Nanobody design against a bacterial DUF86 domain-containing protein

Target, a DUF86 domain-containing protein: MVPLGIDREKIALQLERLEEYLKELEDIKERFKKGEEDKALLPAVERLLQITTEECLNIGSHLIAGLGLKRADTYKEVFVRLKDAGIISGKLGTVMEEFASFRNRLVHLYYEVSRKEIISKLEETGFLREFAQQILAYLEKNQT

Starting nanobody, numbered sequentially rather than by an antibody scheme: EVQLVESGGGLVQAGGSLRLSCVASGIDDDLYLMAWYRQPPGNERDWVATIWGDDTYYADSVKGRFTVSRDNAKNTLYLQMNSLEPEDTATYYCWDFIREIWGQGTLVTVSS

In silico complex, binder last:
């Protein structure tokens, strides 16, 4: 049964946007793997990491509100609520909390984020695709 | 100051092997994302191999023949080149993505 308050059309659009961002990140990862030394790639990665994580947060907040889960007062708590509700796995929840923290640093403390940290986080974005996959699995299993 | 110094180039017959080294000095962190490039005489630099954390990637022209590796304790990047062909003749450079620096290059000449 789909719980009350989930707008299925809106969540589908959110997931579609998430897929677009993930494809852009995966494209840039391939360019780094092939030794591309374009200085414009790092700023693009910073932006994509921010907006991709924000889309995951928007999807998570949508589910929290629509399912009547306990309110999340921080971005990290969004993923704690999803993990506690069994919507995403415990391991994925922990990784997503790290992405939320990293996004906050990009937005509020950008001068403290090194190029190595950005590149390291880019290597981990497969977990963002795993998030999309687990959300899709949840929605499919819980349709009436 | 941060420097990358390649070594190990030289003259070798087709079918032979060489091992290149790229020693990083003045760095305060490991060699997390590094690449090898080569510049054949009169041509542009071509990508050869990348090491990203624990993963390695290769240009199609060198797959199965070349191996990139790293020893973080020695701040050294390696390129093992086997089954060398005359088309591998080039000046080989290492590139550090994080620090955005090139090495000076080391010449490899493969004779028929």
């Amino acid at each position: 049964m789909v719980p009350l308050g989930i707008d299925r059309e809106k969540i589908a659009l959110q997931l579609e946007r998430l897929e677009e961002y993930l494809k852009e990140l995966e494209d840039i990862k391939e360019r780094f793997k092939k030794g591309e030394e374009d200085k414009a790639l790092l700023p693009a990665v910073e932006r994509l990491l921010q907006i991709t994580t924000e889309e995951c947060l928007n999807i998570g907040s949508h589910l929290i509100a629509g399912l009547g889960l306990k309110r999340a007062d921080t971005y990290k708590e969004v993923f704690v609520r999803l993990k506690d509700a069994g919507i995403i796995s415990g391991k994925l929840g922990t990784v997503m909390e790290e992405f939320a923290s990293f996004r906050n640093r990009l937005v509020h403390l950008y001068y403290e984020v090194s190029r190595k940290e950005i590149i390291s986080k880019l290597e981990e974005t497969g977990f963002l695709r795993e998030f999309a996959q687990q959300i899709l699995a949840y929605l499919e299993k819980n349709q009436t | 100051e941060v420097q990358l110094v390649e070594s190990g180039g030289g003259l070798v017959q087709a079918g032979g092997s060489l091992r290149l080294s790229c020693v990083a000095s003045g760095i305060d962190d490991d060699l997390y994302l590094m690449a090898w490039y080569r510049q054949p005489p009169g041509n542009e630099r071509d990508w050869v191999a990348t090491i990203w954390g624990d993963d390695t990637y290769y240009a199609d022209s060198v797959k199965g023949r070349f191996t990139v590796s790293r020893d973080n304790a020695k701040n050294t990047l390696y390129l093992q080149m086997n089954s060398l062909e005359p088309e591998d003749t080039a000046t080989y450079y290492c590139w550090d993505f994080i620090r955005e620096i090139w090495g000076q290059g080391t010449l490899v000449t493969v004779s028929s």

All structures and outcomes here come from computation, and no affinity has been measured.

The first variant combines Tyr32→Leu in the nanobody's CDR1 with Phe97→Tyr and Glu100→Gln in CDR3, and is predicted to bind more weakly than the starting design. Originally, Tyr32 lies against target Lys116, Ile119 and Ser120 and hydrogen-bonds to Glu123. Phe97 covers target Phe32 and the Gly35–Glu37 loop, while Glu100 touches target Lys39 and Arg115. The variant has no reliable placement, and the loss cannot be assigned to one mutation.

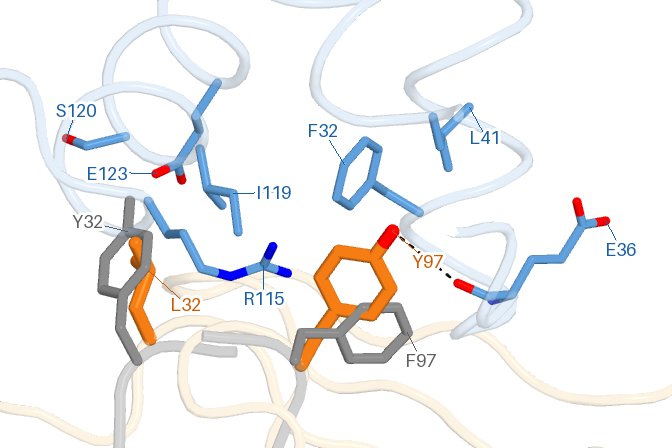
Phe97→Tyr and Tyr32→Leu near target Phe32, Glu36, Arg115, Ile119 and Glu123, with old side chains gray, new ones orange and target residues blue. Here and below, any dashes link polar atoms that lie close in one sampled model; some don't hold up in repeat predictions, and the text doesn't count them.

Pairing Tyr32→Val with Gly53→Met in CDR2 is predicted to impair binding. Valine lacks the tyrosine's reach and hydroxyl, while methionine adds bulk where glycine has no steady target contact. The model gives no dependable complex to show which matters, and the starting design stays.

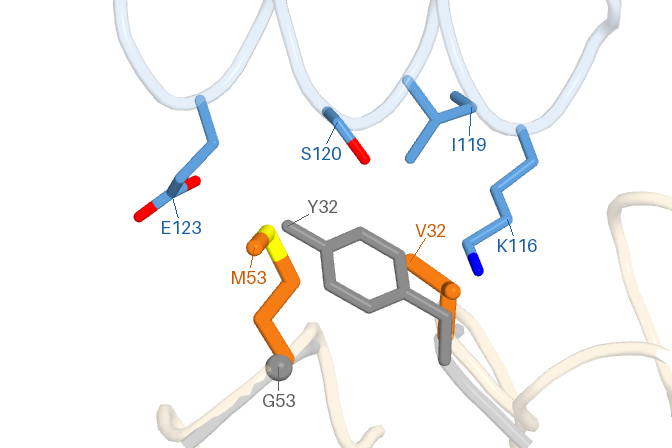
Tyr32→Val and Gly53→Met, with target Lys116, Ile119, Ser120 and Glu123.

With Tyr57→Glu in CDR2, Phe97→Met and Ile98→Val, the nanobody is predicted to bind more tightly. Glu57 rests on target Lys33, as the tyrosine did. Val98 preserves both the backbone hydrogen bond to target Arg115 and the contact with Lys116. Met97 touches target Phe32 and Gly35, but not Glu36 or Glu37. A flexible chain may fit beside this loop more easily than a ring, though the contacts alone do not explain the gain. All three mutations carry forward into the best design so far.

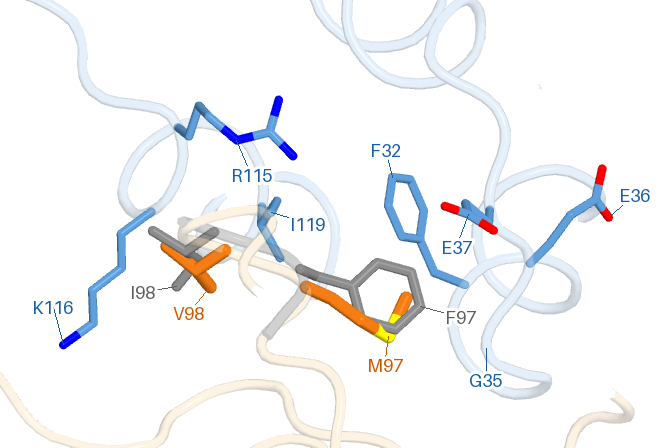
Phe97→Met and Ile98→Val among target Phe32, Gly35–Glu37, Arg115 and Lys116.

Met97→Val together with Glu100→Asp makes binding much less likely, by the model, and leaves no convincing pose. Both side chains become shorter. Valine may fail to reach target Phe32 and Gly35, and aspartate may miss the salt bridge that Glu100 makes with target Arg115 in the best design so far.

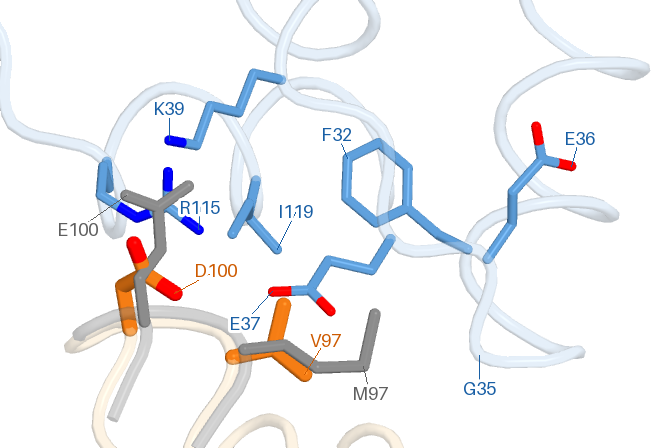
Met97→Val and Glu100→Asp beside target Phe32, Gly35, Lys39 and Arg115.

A variant carrying Tyr32→Leu, Trp52→Phe and Glu100→Arg is predicted to bind much more weakly. Trp52, in CDR2, normally spans two helical stretches of the target, touching Lys29, Phe32 and Lys33 on one and Ile119, Leu122 and Glu123 on the other. A smaller ring may not bridge them, but there is no trustworthy pose to check, and two other residues change with it.

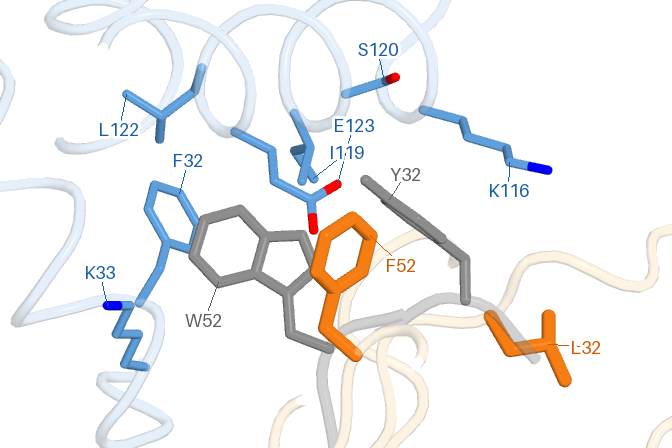
Trp52→Phe and Tyr32→Leu, overlaid on the earlier design's pose, with target Phe32, Lys33, Ile119, Leu122 and Glu123.

Met97→Leu alone leaves predicted binding essentially unchanged. Leucine keeps the contact with target Gly35 and gives up the one with Phe32, so another medium-sized aliphatic side chain appears acceptable. Met97 is retained.

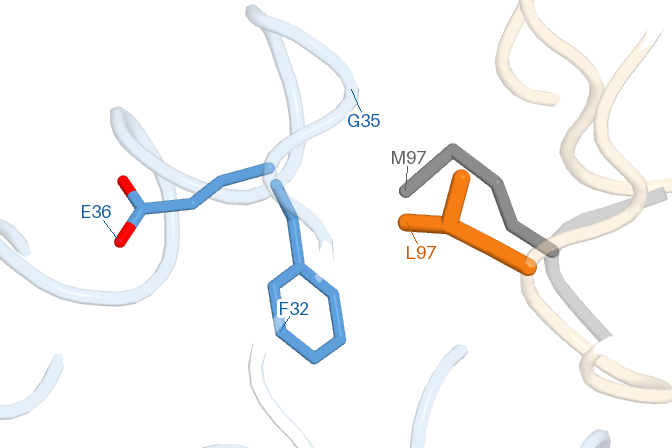
Met97→Leu next to target Phe32, Gly35 and Glu36.

Restoring two starting residues, Met97→Phe and Val98→Ile, is predicted to impair binding severely. Phe97 touches target Gly35 but loses Phe32, while Ile98 keeps the valine's contacts and adds target Ile119. Leucine loses Phe32 without penalty, so that contact alone is an unlikely explanation. Since Glu57 is still present, the result suggests that the earlier gain comes from the CDR3 pair.

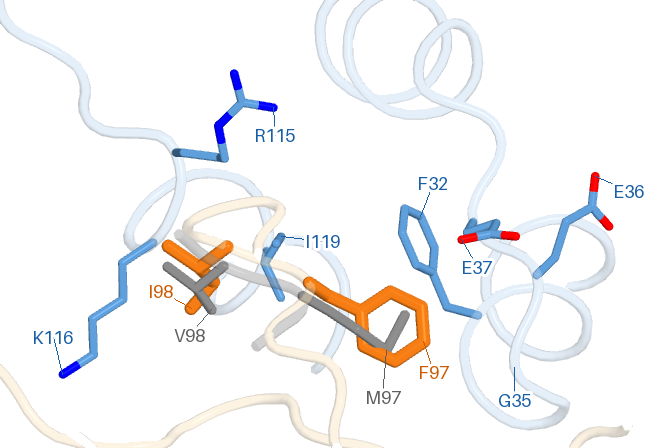
Met97→Phe and Val98→Ile with target Phe32, Gly35, Arg115, Lys116 and Ile119.

Val98→Ile with Glu100→Asp has no appreciable effect on predicted binding, and neither is adopted. Ile98 keeps its backbone hydrogen bond and lies against target Arg115 and Lys116. Asp100 loses the salt bridge and only grazes target Lys39 and Arg115, while the nanobody's Trp95 picks up target Glu36. Tolerance of this pair points to Val97 and Phe97 as the likelier causes of the losses in the variants that shared these mutations.

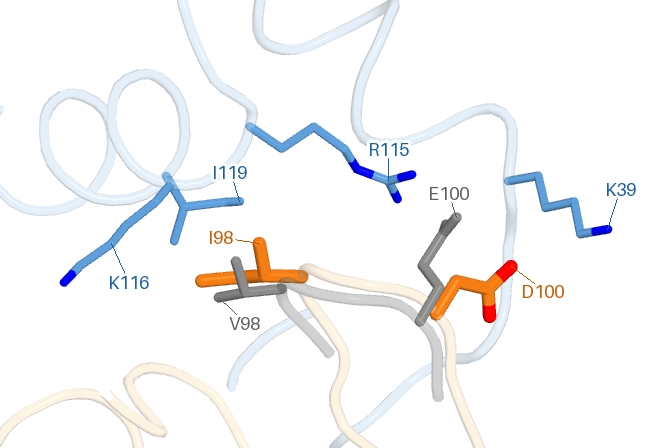
Val98→Ile and Glu100→Asp near target Lys39, Arg115, Lys116 and Ile119.

The combination of Tyr32→Leu and Glu100→Arg is predicted to improve binding, and becomes the best design so far. Leu32 still meets target Lys116, Ile119 and Ser120, without the hydrogen bond to Glu123. Arg100 extends along target Glu37, Asp38 and Lys39 and forms a salt bridge with Glu37, plausibly offsetting its closeness to the positive Arg115. Met97 also gains target Glu36 and Glu37, and Val98 gains Ile119. This variant differs from the earlier Phe52 variant only in keeping Trp52, which ties that large predicted loss to replacing the tryptophan.

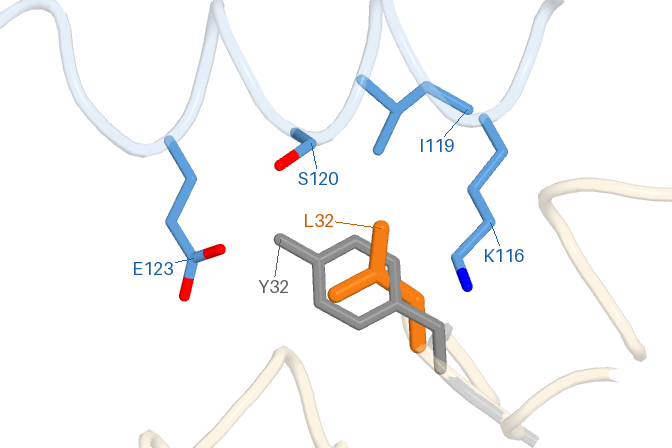
Tyr32→Leu against target Lys116, Ile119, Ser120 and Glu123.

Asp30→His in CDR1 makes the nanobody far less likely to bind, by the model. Aspartate forms a salt bridge with target Lys116, which a mostly neutral histidine cannot replace. That may explain the loss, although the variant cannot be placed with confidence.

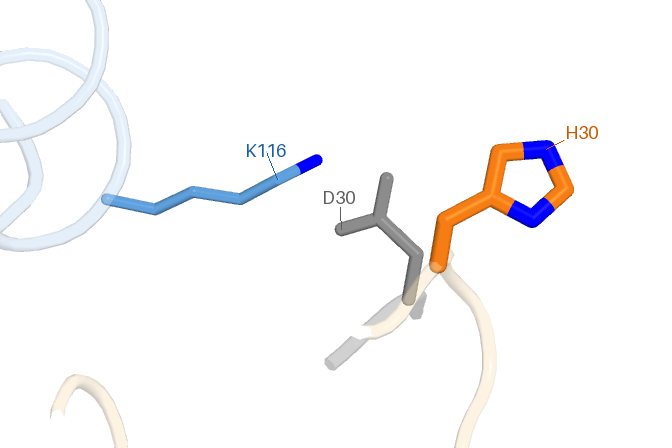
Asp30→His beside target Lys116.

When Met97→Tyr accompanies Arg100→Gln, predicted binding is much weaker. Tyr97 touches target Phe32 and Glu37 but loses Gly35, Glu36 and the backbone hydrogen bond that Met97 makes to Arg115. Gln100 stays near target Lys39 and Arg115, with no charge to pair with Glu37. Elsewhere, the nanobody's Asp30 and Leu32 lose target Lys116, and Thr50 loses its hydrogen bond to Gly35. Despite new contacts from Trp47 and Glu57, the interface appears to shift unfavorably.

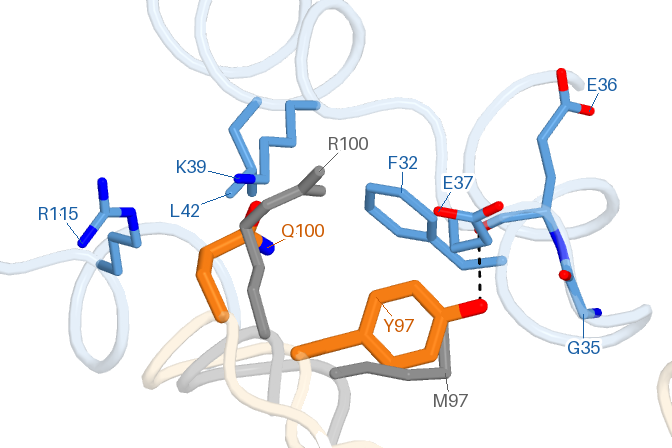
Met97→Tyr and Arg100→Gln with target Phe32, Gly35–Glu37, Lys39 and Arg115.

The CDR2 mutation Thr50→Leu is predicted to weaken binding sharply, and no reliable complex emerges. Thr50 hydrogen-bonds to the backbone of target Lys33 and Gly35, where a helix gives way to the loop. Leucine is larger and has no hydroxyl, so it probably both crowds this spot and leaves backbone groups without a partner.

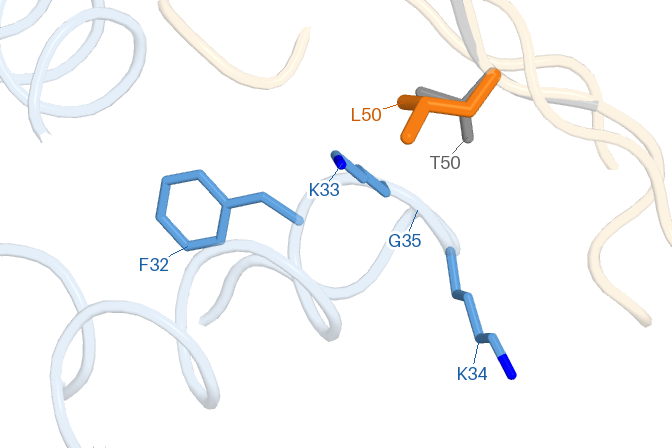
Thr50→Leu, overlaid on the earlier design's pose, beside target Phe32, Lys33, Lys34 and Gly35.

On its own, Met97→Phe is predicted to bind more weakly. The ring keeps target Glu37 and the backbone hydrogen bond to Arg115 survives, but contacts with Phe32, Gly35 and Glu36 disappear. As in the Tyr97 variant, Leu32 leaves target Lys116 and Thr50 loses its bond to Gly35, while Trp47 and Glu57 gain contacts. The nanobody's Leu33 also loses target Phe32. An aromatic ring here seems to disturb how the neighboring residues sit.

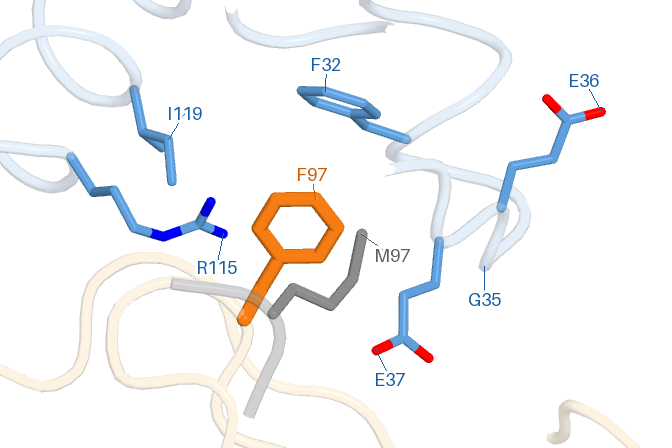
Met97→Phe among target Phe32, Gly35, Glu36, Glu37 and Arg115.

Two CDR1 mutations, Asp29→Tyr and Leu33→Arg, are predicted to impair binding greatly. The first removes a salt bridge to target Lys116, and the second puts a charge where leucine meets the hydrophobic target residues Phe32 and Ile119. Either could be costly, and the model offers no credible pose to separate them.

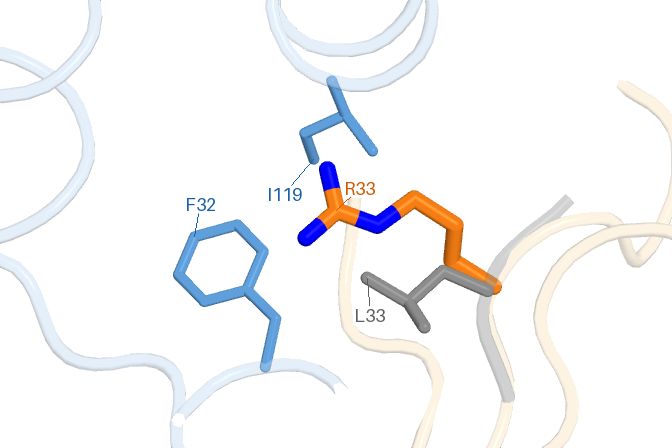
Leu33→Arg, overlaid on the earlier design's pose, with target Phe32 and Ile119.

With Glu57→Tyr, a return to the starting residue, the nanobody is predicted to bind more tightly. Glutamate only brushes target Lys33 in this background, whereas tyrosine rests against it, and the nanobody's Trp95 gains a hydrogen bond to the backbone of target Gly35. A ring along the lysine's hydrocarbon chain apparently serves better than an opposite charge nearby. Tyr57 joins the best design so far.

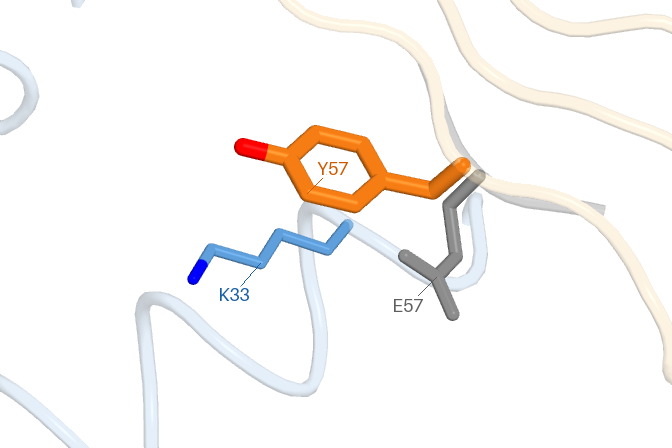
Glu57→Tyr beside target Lys33.

Binding becomes less likely, by the model, with Arg100→Val. The short, uncharged valine makes only glancing contact with target Glu37 and Arg115, losing the salt bridge and the contact with Lys39. Arginine's reach and charge seem to be worth more than any repulsion from Arg115.

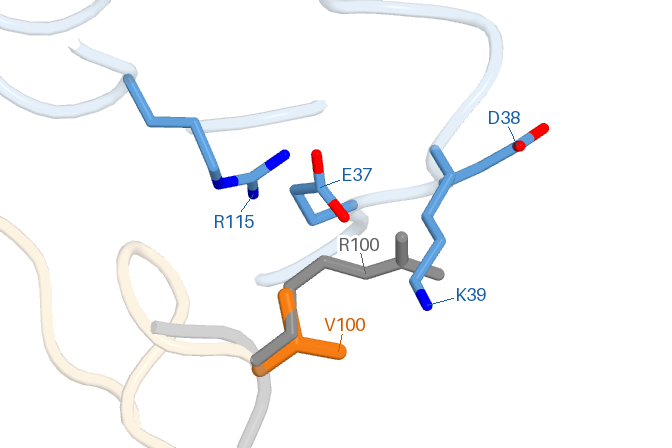
Arg100→Val near target Glu37, Asp38, Lys39 and Arg115.

Tyr57→Asp with Arg100→Asp is predicted to bind far more weakly, with no dependable pose. The variant removes the ring from target Lys33 and replaces the partner of target Glu37 with a like charge. Asp100 was tolerated in an earlier background, so the loss may reflect giving up two useful side chains at once.

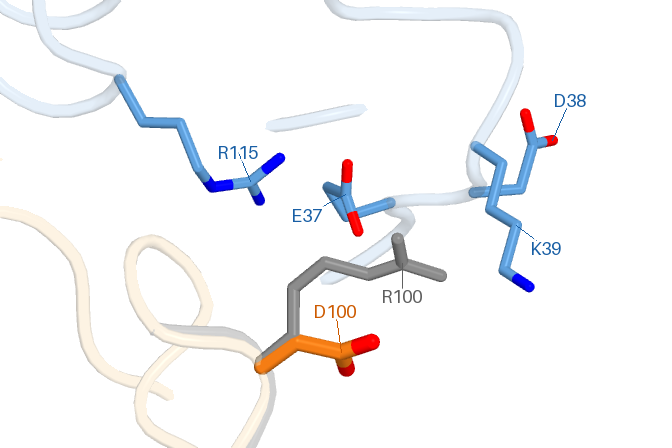
Arg100→Asp, overlaid on the earlier design's pose, with target Glu37, Asp38, Lys39 and Arg115.

The best design overall is the Glu57→Tyr variant, which differs from the start by Tyr32→Leu, Phe97→Met, Ile98→Val and Glu100→Arg. It is predicted to bind much more tightly than the starting nanobody, with moderate confidence in the modelled interface.

Its sequence: EVQLVESGGGLVQAGGSLRLSCVASGIDDDLLLMAWYRQPPGNERDWVATIWGDDTYYADSVKGRFTVSRDNAKNTLYLQMNSLEPEDTATYYCWDMVRRIWGQGTLVTVSS

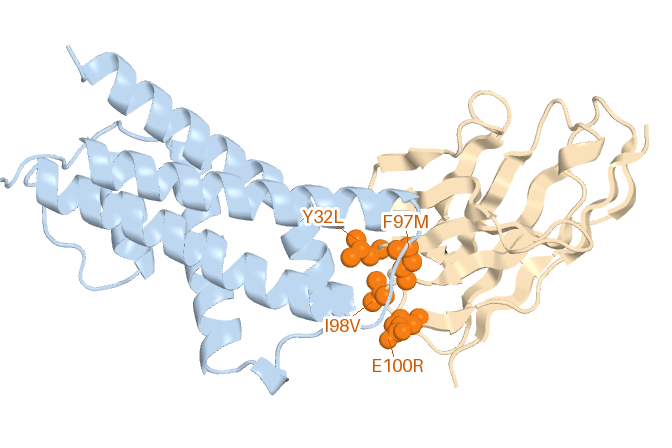
The whole final complex, with the target pale blue, the nanobody pale orange and side chains that differ from the start as orange spheres.

The predictions favor a binder that covers the target's hydrophobic Phe32 and Ile119 while meeting the adjacent loop with polar groups. On the nanobody, that means a broad tryptophan at 52, backed by Leu33, and a small hydrogen-bonding threonine at 50, with Tyr37 and Trp95 also bonding to the backbone of target Gly35. Position 97 does best with a medium aliphatic side chain, methionine or, in the one background tried, leucine. Tyrosine is favored at 57 against target Lys33, and a long, positive arginine at 100 to reach target Glu37. Leucine at 32 and valine or isoleucine at 98 suit the helix around target Lys116 and Ile119. Asp30 is worth keeping, although its salt bridge is not evident in the final model.

The predictions argue against an aromatic ring at 97, a smaller ring at 52, a bulky nonpolar residue at 50 and a short one at 100. Valine at 97, tyrosine at 29 and arginine at 33 are also suspect, though each appears only alongside another mutation.